Interviewer: What surface does this 65-residue minibinder cover on its target, an archaeal dCTP deaminase?

Target: MALLSDGDIRRSLAKGELRIEPFDEKNLTPNGYDVTIEEILIPSSNTRTTQGIARIPPATRFAVSTRESVGLGPHIAGQLWLRTTWARRGVLAAFGMIDAGFSGTLTFGALNAGSDVLELPVGERFAQIVFLSLESPSSETYEKRSGTYQGQRGVTLERP

Starting binder: DDKEKRYEEVFEFFLELLEYSRFNGLSEAQYQQLKALVERFQRAIEEGNYEELRQLIREIAALFQ

Predicted structure:
């Protein structure tokens, strides 16, 4: 399993094995791609922010959806890392793997675990996706196995 | 009230965090530690102990530093 460099990412995009839409050159890093904030939801106050700056009180759960839609082929998985900027401000994120075959925007659950109001601007980079090549293609893709969030846009939170 | 709802939402986030903990690089010992802290958090909500709730948020966040 190998970590894709910026050159590997470009090659995968050109081959159609990876999709990032929209693609912004400024968001490509040496070994990943920084995804940007499209929408912020604060469930406790039912507040959605789609432009400007969300102000998130301490001890407040929030969710972020990405502007970018990503598509991972059967040989590519993803892993997410919170940008240091937000980690230093006390943000904690519940990140999982991005399974091979995934297609759609991403939604991240997060918490302001700091002591100050967090100012989170729509349009800022939130997290880096690093891409991992699989030793062999996944035998079942995300679409076949999961299906629930394929092709979705905006913030989606599962609630009973 | 709004304060209780907020901490209940935090508890739901911590349940998500437990679910994804093996993807967050925690060892088995750290996972059990997280689980114990989340259980204490739930009890602190039931008791209305807001100082303990704030302290537990800091302790849980420290596991990921």
């Amino acid at each position: 399993m190998a970590l894709l460099s910026d050159g590997d990412i470009r090659r995968s995009l050109a081959k159609g094995e990876l999709r990032i839409e929209p693609f912004d050159e400024k968001n490509l890093t040496p070994n990943g791609y920084d995804v940007t904030i499209e929408e912020i939801l604060i469930p406790s106050s039912n507040t959605r922010t789609t432009q400007g700056i969300a102000r998130i009180p301490p001890a407040t759960r929030f969710a972020v959806s990405t502007r970018e839609s990503v598509g991972l082929g059967p040989h590519i998985a993803g892993q997410l890392w919170l940008r240091t900027t937000w980690a230093r401000r006390g943000v904690l994120a519940a990140f999982g793997m991005i399974d091979a075959g995934f297609s759609g925007t991403l939604t991240f659950g997060a918490l302001n675990a700091g002591s100050d109001v967090l100012e989170l601007p729509v349009g800022e980079r939130f997290a880096q996706i690093v891409f991992l090549s699989l030793e062999s293609p996944s035998s079942e893709t995300y679409e076949k196995r999961s299906g629930t969030y394929q092709g979705q846009r905006g913030v989606t939170l599962e609630r009973p | 009230d709004d304060k209780e709802k907020r901490y209940e939402e935090v508890f739901e986030f911590f349940l998500e965090l437990l679910e994804y903990s093996r993807f967050n690089g925690l060892s088995e010992a750290q996972y059990q530690q997280l689980k114990a802290l989340v259980e204490r958090f739930q009890r602190a909500i039931e008791e209305g102990n807001y100082e303990e709730l704030r302290q537990l948020i800091r302790e849980i966040a420290a596991l990921f530093q």

Designer: It covers strands and adjoining loops, where the target's A59, L92, A94, F95 and L111 form a nonpolar patch bordered by R61. The binder's first helix lies across it, with help from the third. All structures and binding outcomes here are predictions from modeled complexes, not measurements.

Interviewer: Is R6Q with F13L and R22P, all in the first helix, an upgrade?

Designer: The binder's R6 hydrogen-bonds to the backbone of target A59, F13 nestles among target R61, L92 to A94 and G109 to L111, and R22 has no steady partner. The prediction is a large downgrade, with no reliable placement of the binder. Leucine may underfill the ring's site, or proline may disturb the helix, but the effects aren't separated.

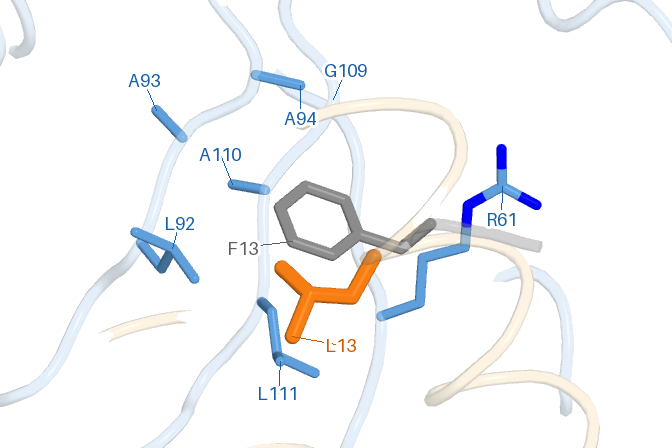
F13L is overlaid on the earlier pose near target R61, L92, A94 and L111, with the old side chain gray, the new one orange and target residues blue. Throughout, dashed lines are the polar contacts of just the one model drawn; some don't hold up in repeat predictions, and the text doesn't count them.

Interviewer: How does V10I with I57L rank against the starting design?

Designer: The binder's V10 rests on target L111, and I57, in the third helix, on target A59 and A113. The mutant ranks below it in predicted binding. I10 adds target A59, but L57 loses A113, and the binder's Y7 and E9 lose contacts too. Both mutations stay nonpolar, so shape is the likely problem.

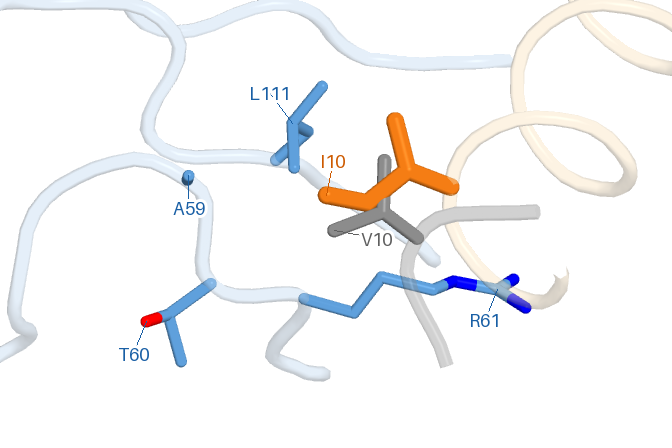
V10I is shown beside target A59, T60, R61 and L111.

Interviewer: Is the mutant with E9D and L17D predicted to bind more strongly?

Designer: In the first helix, E9 touches target P43, S44 and R61 and forms a salt bridge with R159, while L17 sits against target A94. No, it appears to bind far more weakly, and its position becomes uncertain. A plausible cause is the cost of stripping water from D17 against a nonpolar surface, though E9D could contribute.

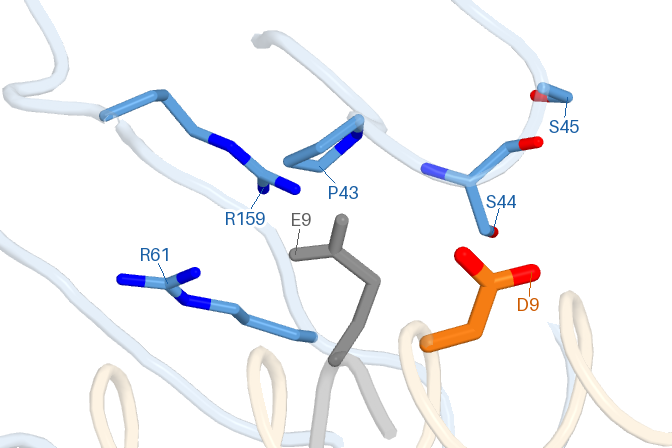
E9D is overlaid on the earlier pose near target P43, S44, R61 and R159.

Interviewer: Does R6Q with F23Y and N24Q gain or lose affinity?

Designer: These lie at opposite ends of the first helix. R6 contacts target A59 and T60, F23 has no steady partner, and N24 just grazes target F95. The mutant gains predicted affinity and becomes the best design so far, so all three mutations carry forward.

Q6 hydrogen-bonds to the target backbone at P58 and A59, and Q24 does so at F95. Y23 lies on target G96 and M97, and its own backbone bonds to target Q79. Securing both ends of the helix probably helps, though no single mutation can take the credit.

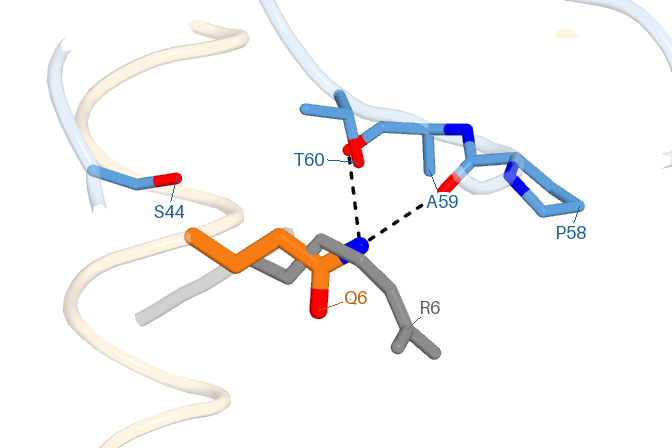
R6Q is shown with target S44, P58, A59 and T60.

Interviewer: Suppose someone adds E9D and E19A. Would that be an upgrade?

Designer: The binder's E9 now leans on target S44 and R61, while E19, further along the helix, has no lasting contact. No, the prediction is more of a wash. The shorter D9 only skims those partners, and A19 meets target P160. These changes may be minor or may cancel, and neither is kept.

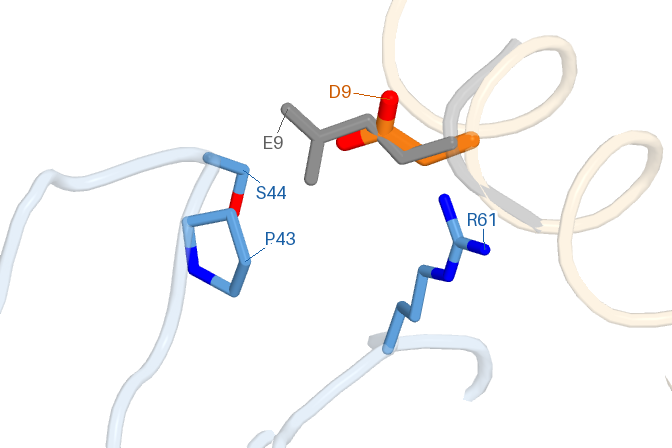
E9D is shown beside target P43, S44 and R61.

Interviewer: Is E19K with E39L an upgrade?

Designer: Neither E19 nor the second helix's E39 steadily engages the target. No, it is a predicted sidegrade. K19 brushes target R153 and L39 stays clear. The binder's Y20 picks up target G154, and Q24 bonds to the backbone of target A93, yet these additions bring no evident benefit.

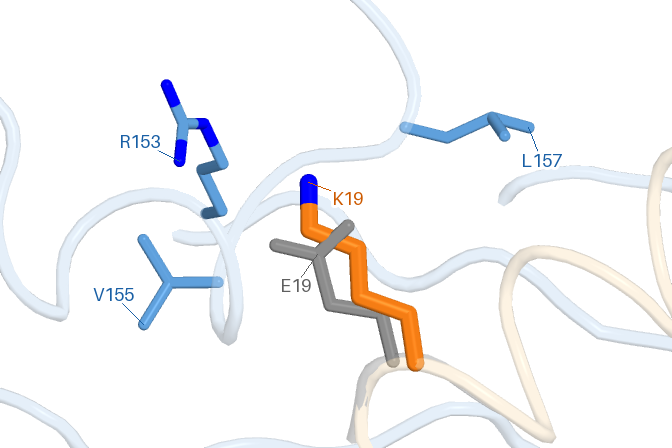
E19K is shown near target R153, V155 and L157.

Interviewer: Where does Y20F with Y23N rank against the best design so far?

Designer: Late in the first helix, Y20 covers target A94, F95 and G96, and Y23 meets target Q79, G96 and M97. The mutant is level in computed binding. F20 keeps the same partners, suggesting the hydroxyl is dispensable. N23 loses target G96 but retains M97 and the bond to Q79, which uses the binder's backbone and needs no ring.

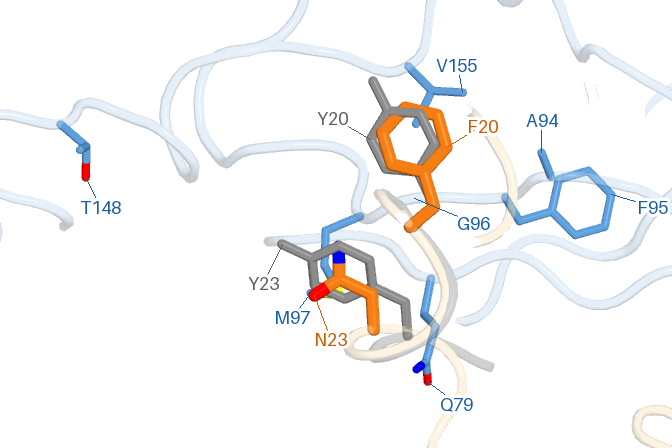
Y20F and Y23N are shown with target Q79 and A94 through M97.

Interviewer: Should E9D, V10L and E16R together bind more strongly?

Designer: Along the first helix, E9 touches target S44 and R61, V10 touches target A59 and L111, and E16 pairs with target R61 while resting on A94. No, predicted binding is far weaker. R16 loses the salt bridge, L10 trades target A59 for R61, D9 hardly reaches, and Q6 loses its hydrogen bonds. Repulsion from target R61 and crowding by leucine are both plausible causes.

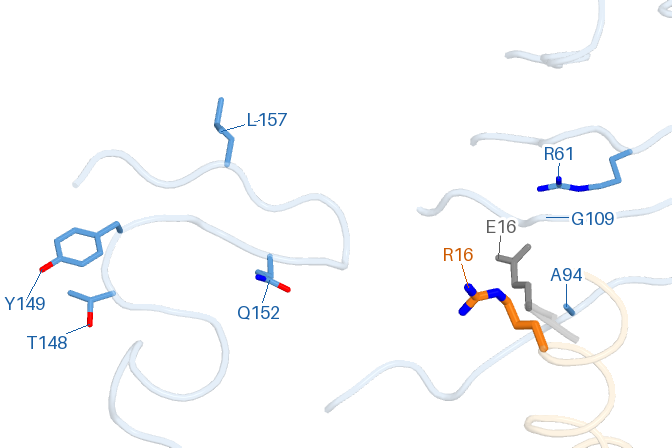
E16R is shown with target residues including R61, A94 and G109.

Interviewer: Does E9D with Y20Q gain or lose affinity?

Designer: The binder's E9 starts against target S44 and R61, and Y20 against target A94 to G96. Neither gain nor loss is predicted. D9 keeps target R61, and Q20 keeps target A94 and F95. Glutamine's methylene groups may supply enough contact to stand in for the ring.

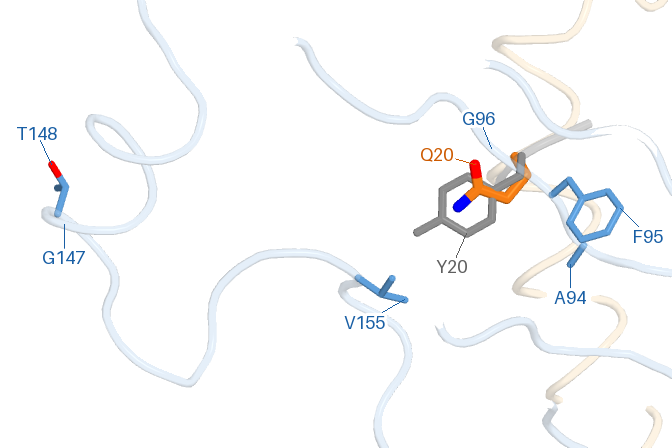
Y20Q is shown by target A94, F95 and G96.

Interviewer: Suppose E16W, Y20L and Y23L go in. Would binding improve?

Designer: They replace E16's salt bridge to target R61 and the tyrosines covering target A94 to M97. No, the models call it a wash. W16 only grazes target A94 and L157, L20 holds target A94 and F95, and L23 disengages. Meanwhile, the binder's Q6 bonds to target T60 and L17 reaches target L92, which may compensate. The E16 salt bridge therefore seems replaceable.

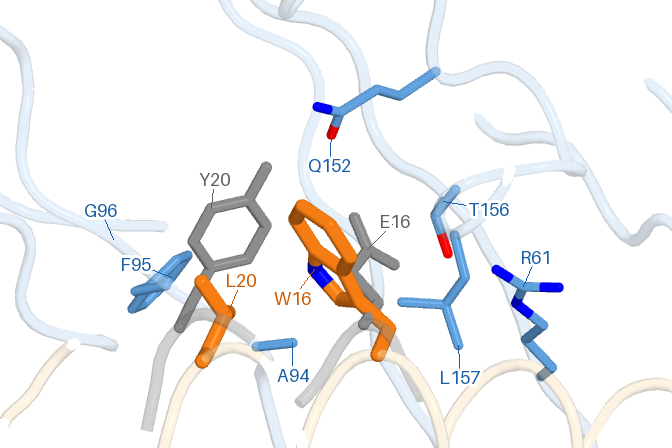
E16W and Y20L are shown with target R61, A94, F95 and L157.

Interviewer: Is L17D with Q42E and I57V an upgrade?

Designer: The binder's L17 rests on target A94, I57 on target A59 and A113, and Q42, in the second helix, has no regular partner. No, it is a large predicted downgrade, without a dependable bound arrangement. Both mutants containing L17D behave this way, which points to charge on the nonpolar patch, although trimming I57 could also matter.

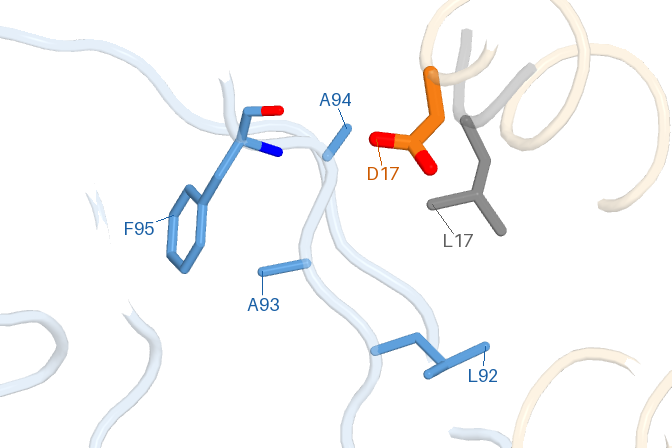
L17D is shown beside target L92, A93, A94 and F95.

Interviewer: How should E9D with F14L and E19A be ranked?

Designer: In the first helix, E9 meets target S44 and R61, F14 touches target L111, and E19 has no stable contact. It is predicted to be level with the best design so far. D9 keeps its partners and bonds to the backbone of target S44, while L14 and A19 make no steady contact. Q24 adds a bond to target A93. Either F14 contributes little or the new bonds offset its loss.

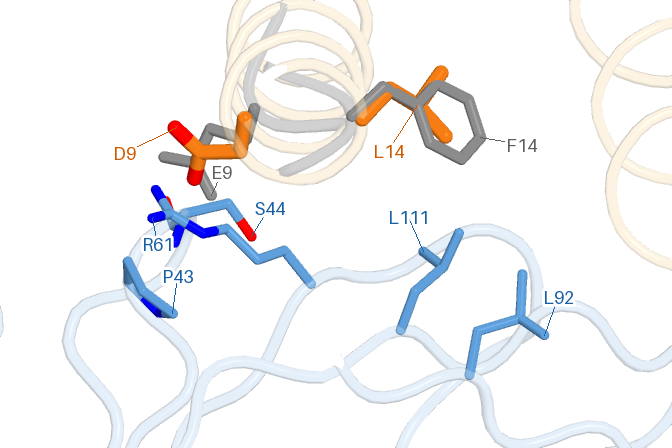
E9D and F14L are shown with target S44, R61, L92 and L111.

Interviewer: Is E4K with Y20N expected to bind more strongly?

Designer: E4, early in the first helix, is off the interface, and Y20 covers target A94 to G96. No, predicted binding is comparable. N20 touches target F95 and hydrogen-bonds to the backbone of A94, perhaps making up for the smaller covered surface. K4 remains unengaged.

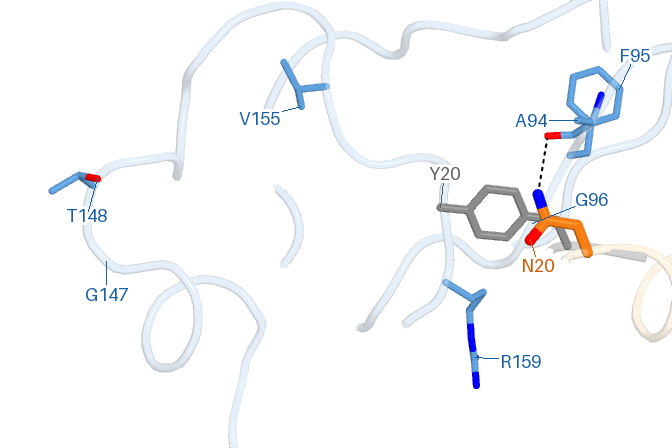
Y20N is shown near target A94, F95 and G96.

Interviewer: Does L18I with Y20V lose or gain affinity?

Designer: L18, also in the first helix, makes no steady target contact, while Y20 lies over that same stretch. The mutant gains predicted affinity and becomes the best design so far, with both mutations carried forward.

V20 still touches target A94, F95 and G96, and the binder's L17 now reaches target L92. The binder's E12 loses its salt bridge to target R61, as it also does in several level mutants. Compact, nonpolar valine may let the helix settle better than the larger or more polar residues tried there. However, I18 could be adjusting the binder's own packing, so the credit stays with the pair.

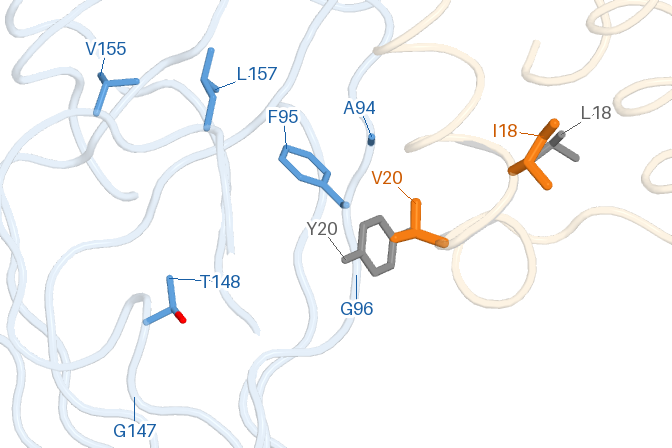
Y20V and L18I are shown with target A94, F95 and G96.

Interviewer: Suppose someone swaps in N49D, E52L and R58K. Is that an upgrade?

Designer: N49 is in a binder loop and E52 and R58 are in the third helix, all without steady target partners. No, it is predicted to be a wash. The replacements also stay out of contact, which probably explains it.

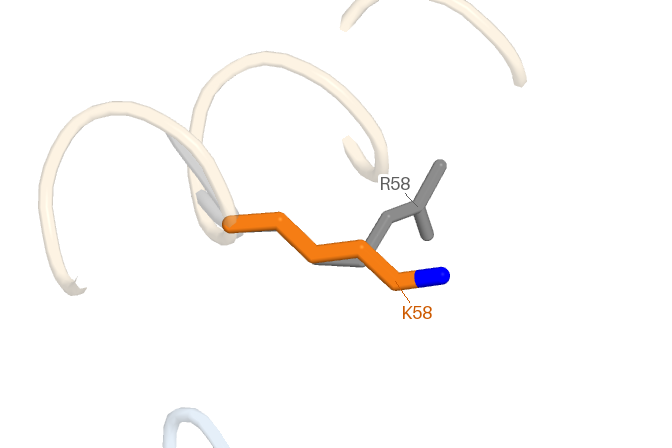
R58K is shown with no target residue close enough to draw.

Interviewer: Is E9D with L17E an upgrade?

Designer: The binder's E9 now touches target P43 and S44 and forms a salt bridge with R61, while L17 lies against target L92 and A94. No, it is a predicted downgrade. D9 loses the bridge, and E17 only skims target A93 and A94. New contacts from binder V10 to target A59 and binder A61 to target L92 don't rescue it. Since E9D appears in several level mutants, the charge at position 17 is the likelier cause.

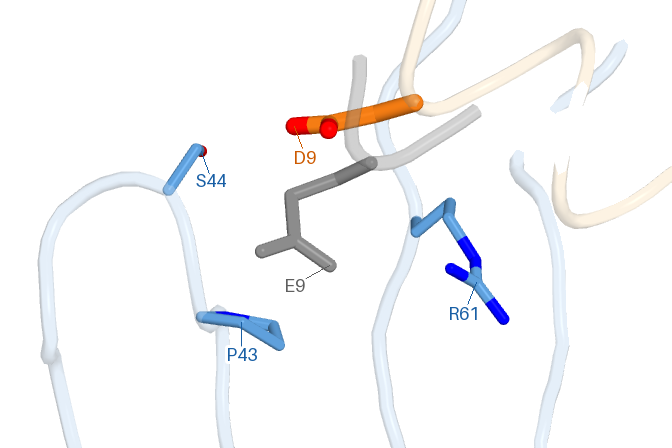
E9D is shown next to target P43, S44 and R61.

Interviewer: Where does D2A with A36V rank?

Designer: D2 in the first helix and A36 in the second have no lasting target contacts. The mutant is level with the best design so far in predicted binding. Neither new side chain engages the target, so the interface is probably undisturbed.

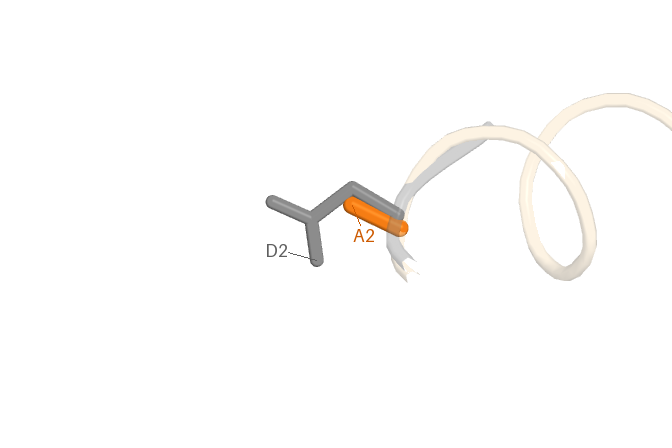
D2A is shown without any target residue near enough to draw.

Interviewer: Is S21A with R22P and N49D predicted to bind more strongly?

Designer: S21 and R22, late in the first helix, and the loop's N49 all lack steady target partners. No, it appears comparable, and the replacements make no steady contacts either. Proline seems tolerated here, which shifts suspicion for the first mutant toward F13L, although the surrounding sequence differs.

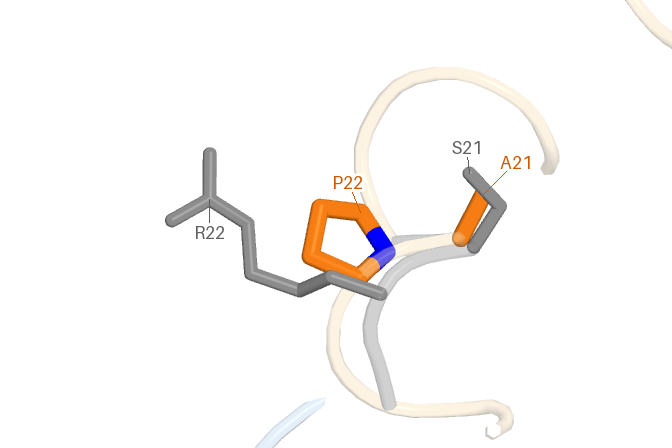
S21A and R22P are shown with no target residue within drawing range.

Interviewer: Which design is best overall?

Designer: The one carrying R6Q, L18I, Y20V, F23Y and N24Q. It is predicted to bind far better than the start, and its interface is modeled with confidence.

Final binder: DDKEKQYEEVFEFFLELIEVSRYQGLSEAQYQQLKALVERFQRAIEEGNYEELRQLIREIAALFQ

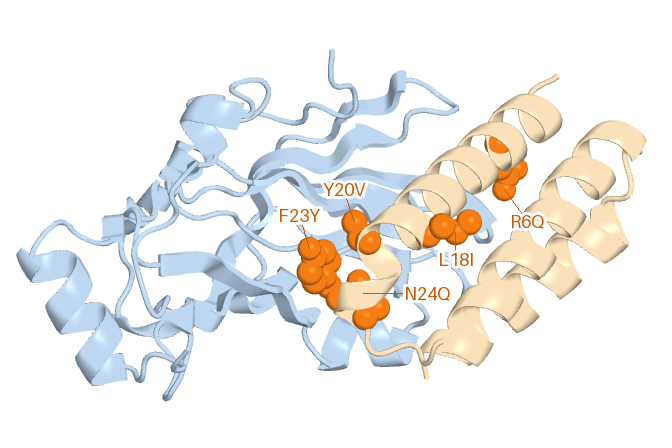
The final complex shows the target in pale blue and the binder in pale orange, with side chains that differ from the start as orange spheres.

Interviewer: What does this target want from a binder?

Designer: The predictions favor a helix with a nonpolar center: F13 among target L92, A94 and L111, L17 on target L92 and A94, and V10 on target L111, supported by I57 on target A59 and A113. At the ends, they favor glutamines at binder positions 6 and 24 that hydrogen-bond to the target's backbone. These arrive together with Y23, whose ring seems replaceable. Binder position 20 accepts varied side chains, but does best as valine alongside I18.

The binder's E9 and E16 complement target R61, though neither salt bridge looks essential, and mutations confined to positions off the interface change little. The clearest thing to avoid is an acidic residue at binder position 17. More tentatively, because the mutations come in combinations, the predictions disfavor shrinking F13, enlarging V10, reshaping I57, or placing a positive charge at position 16 opposite the target's R61.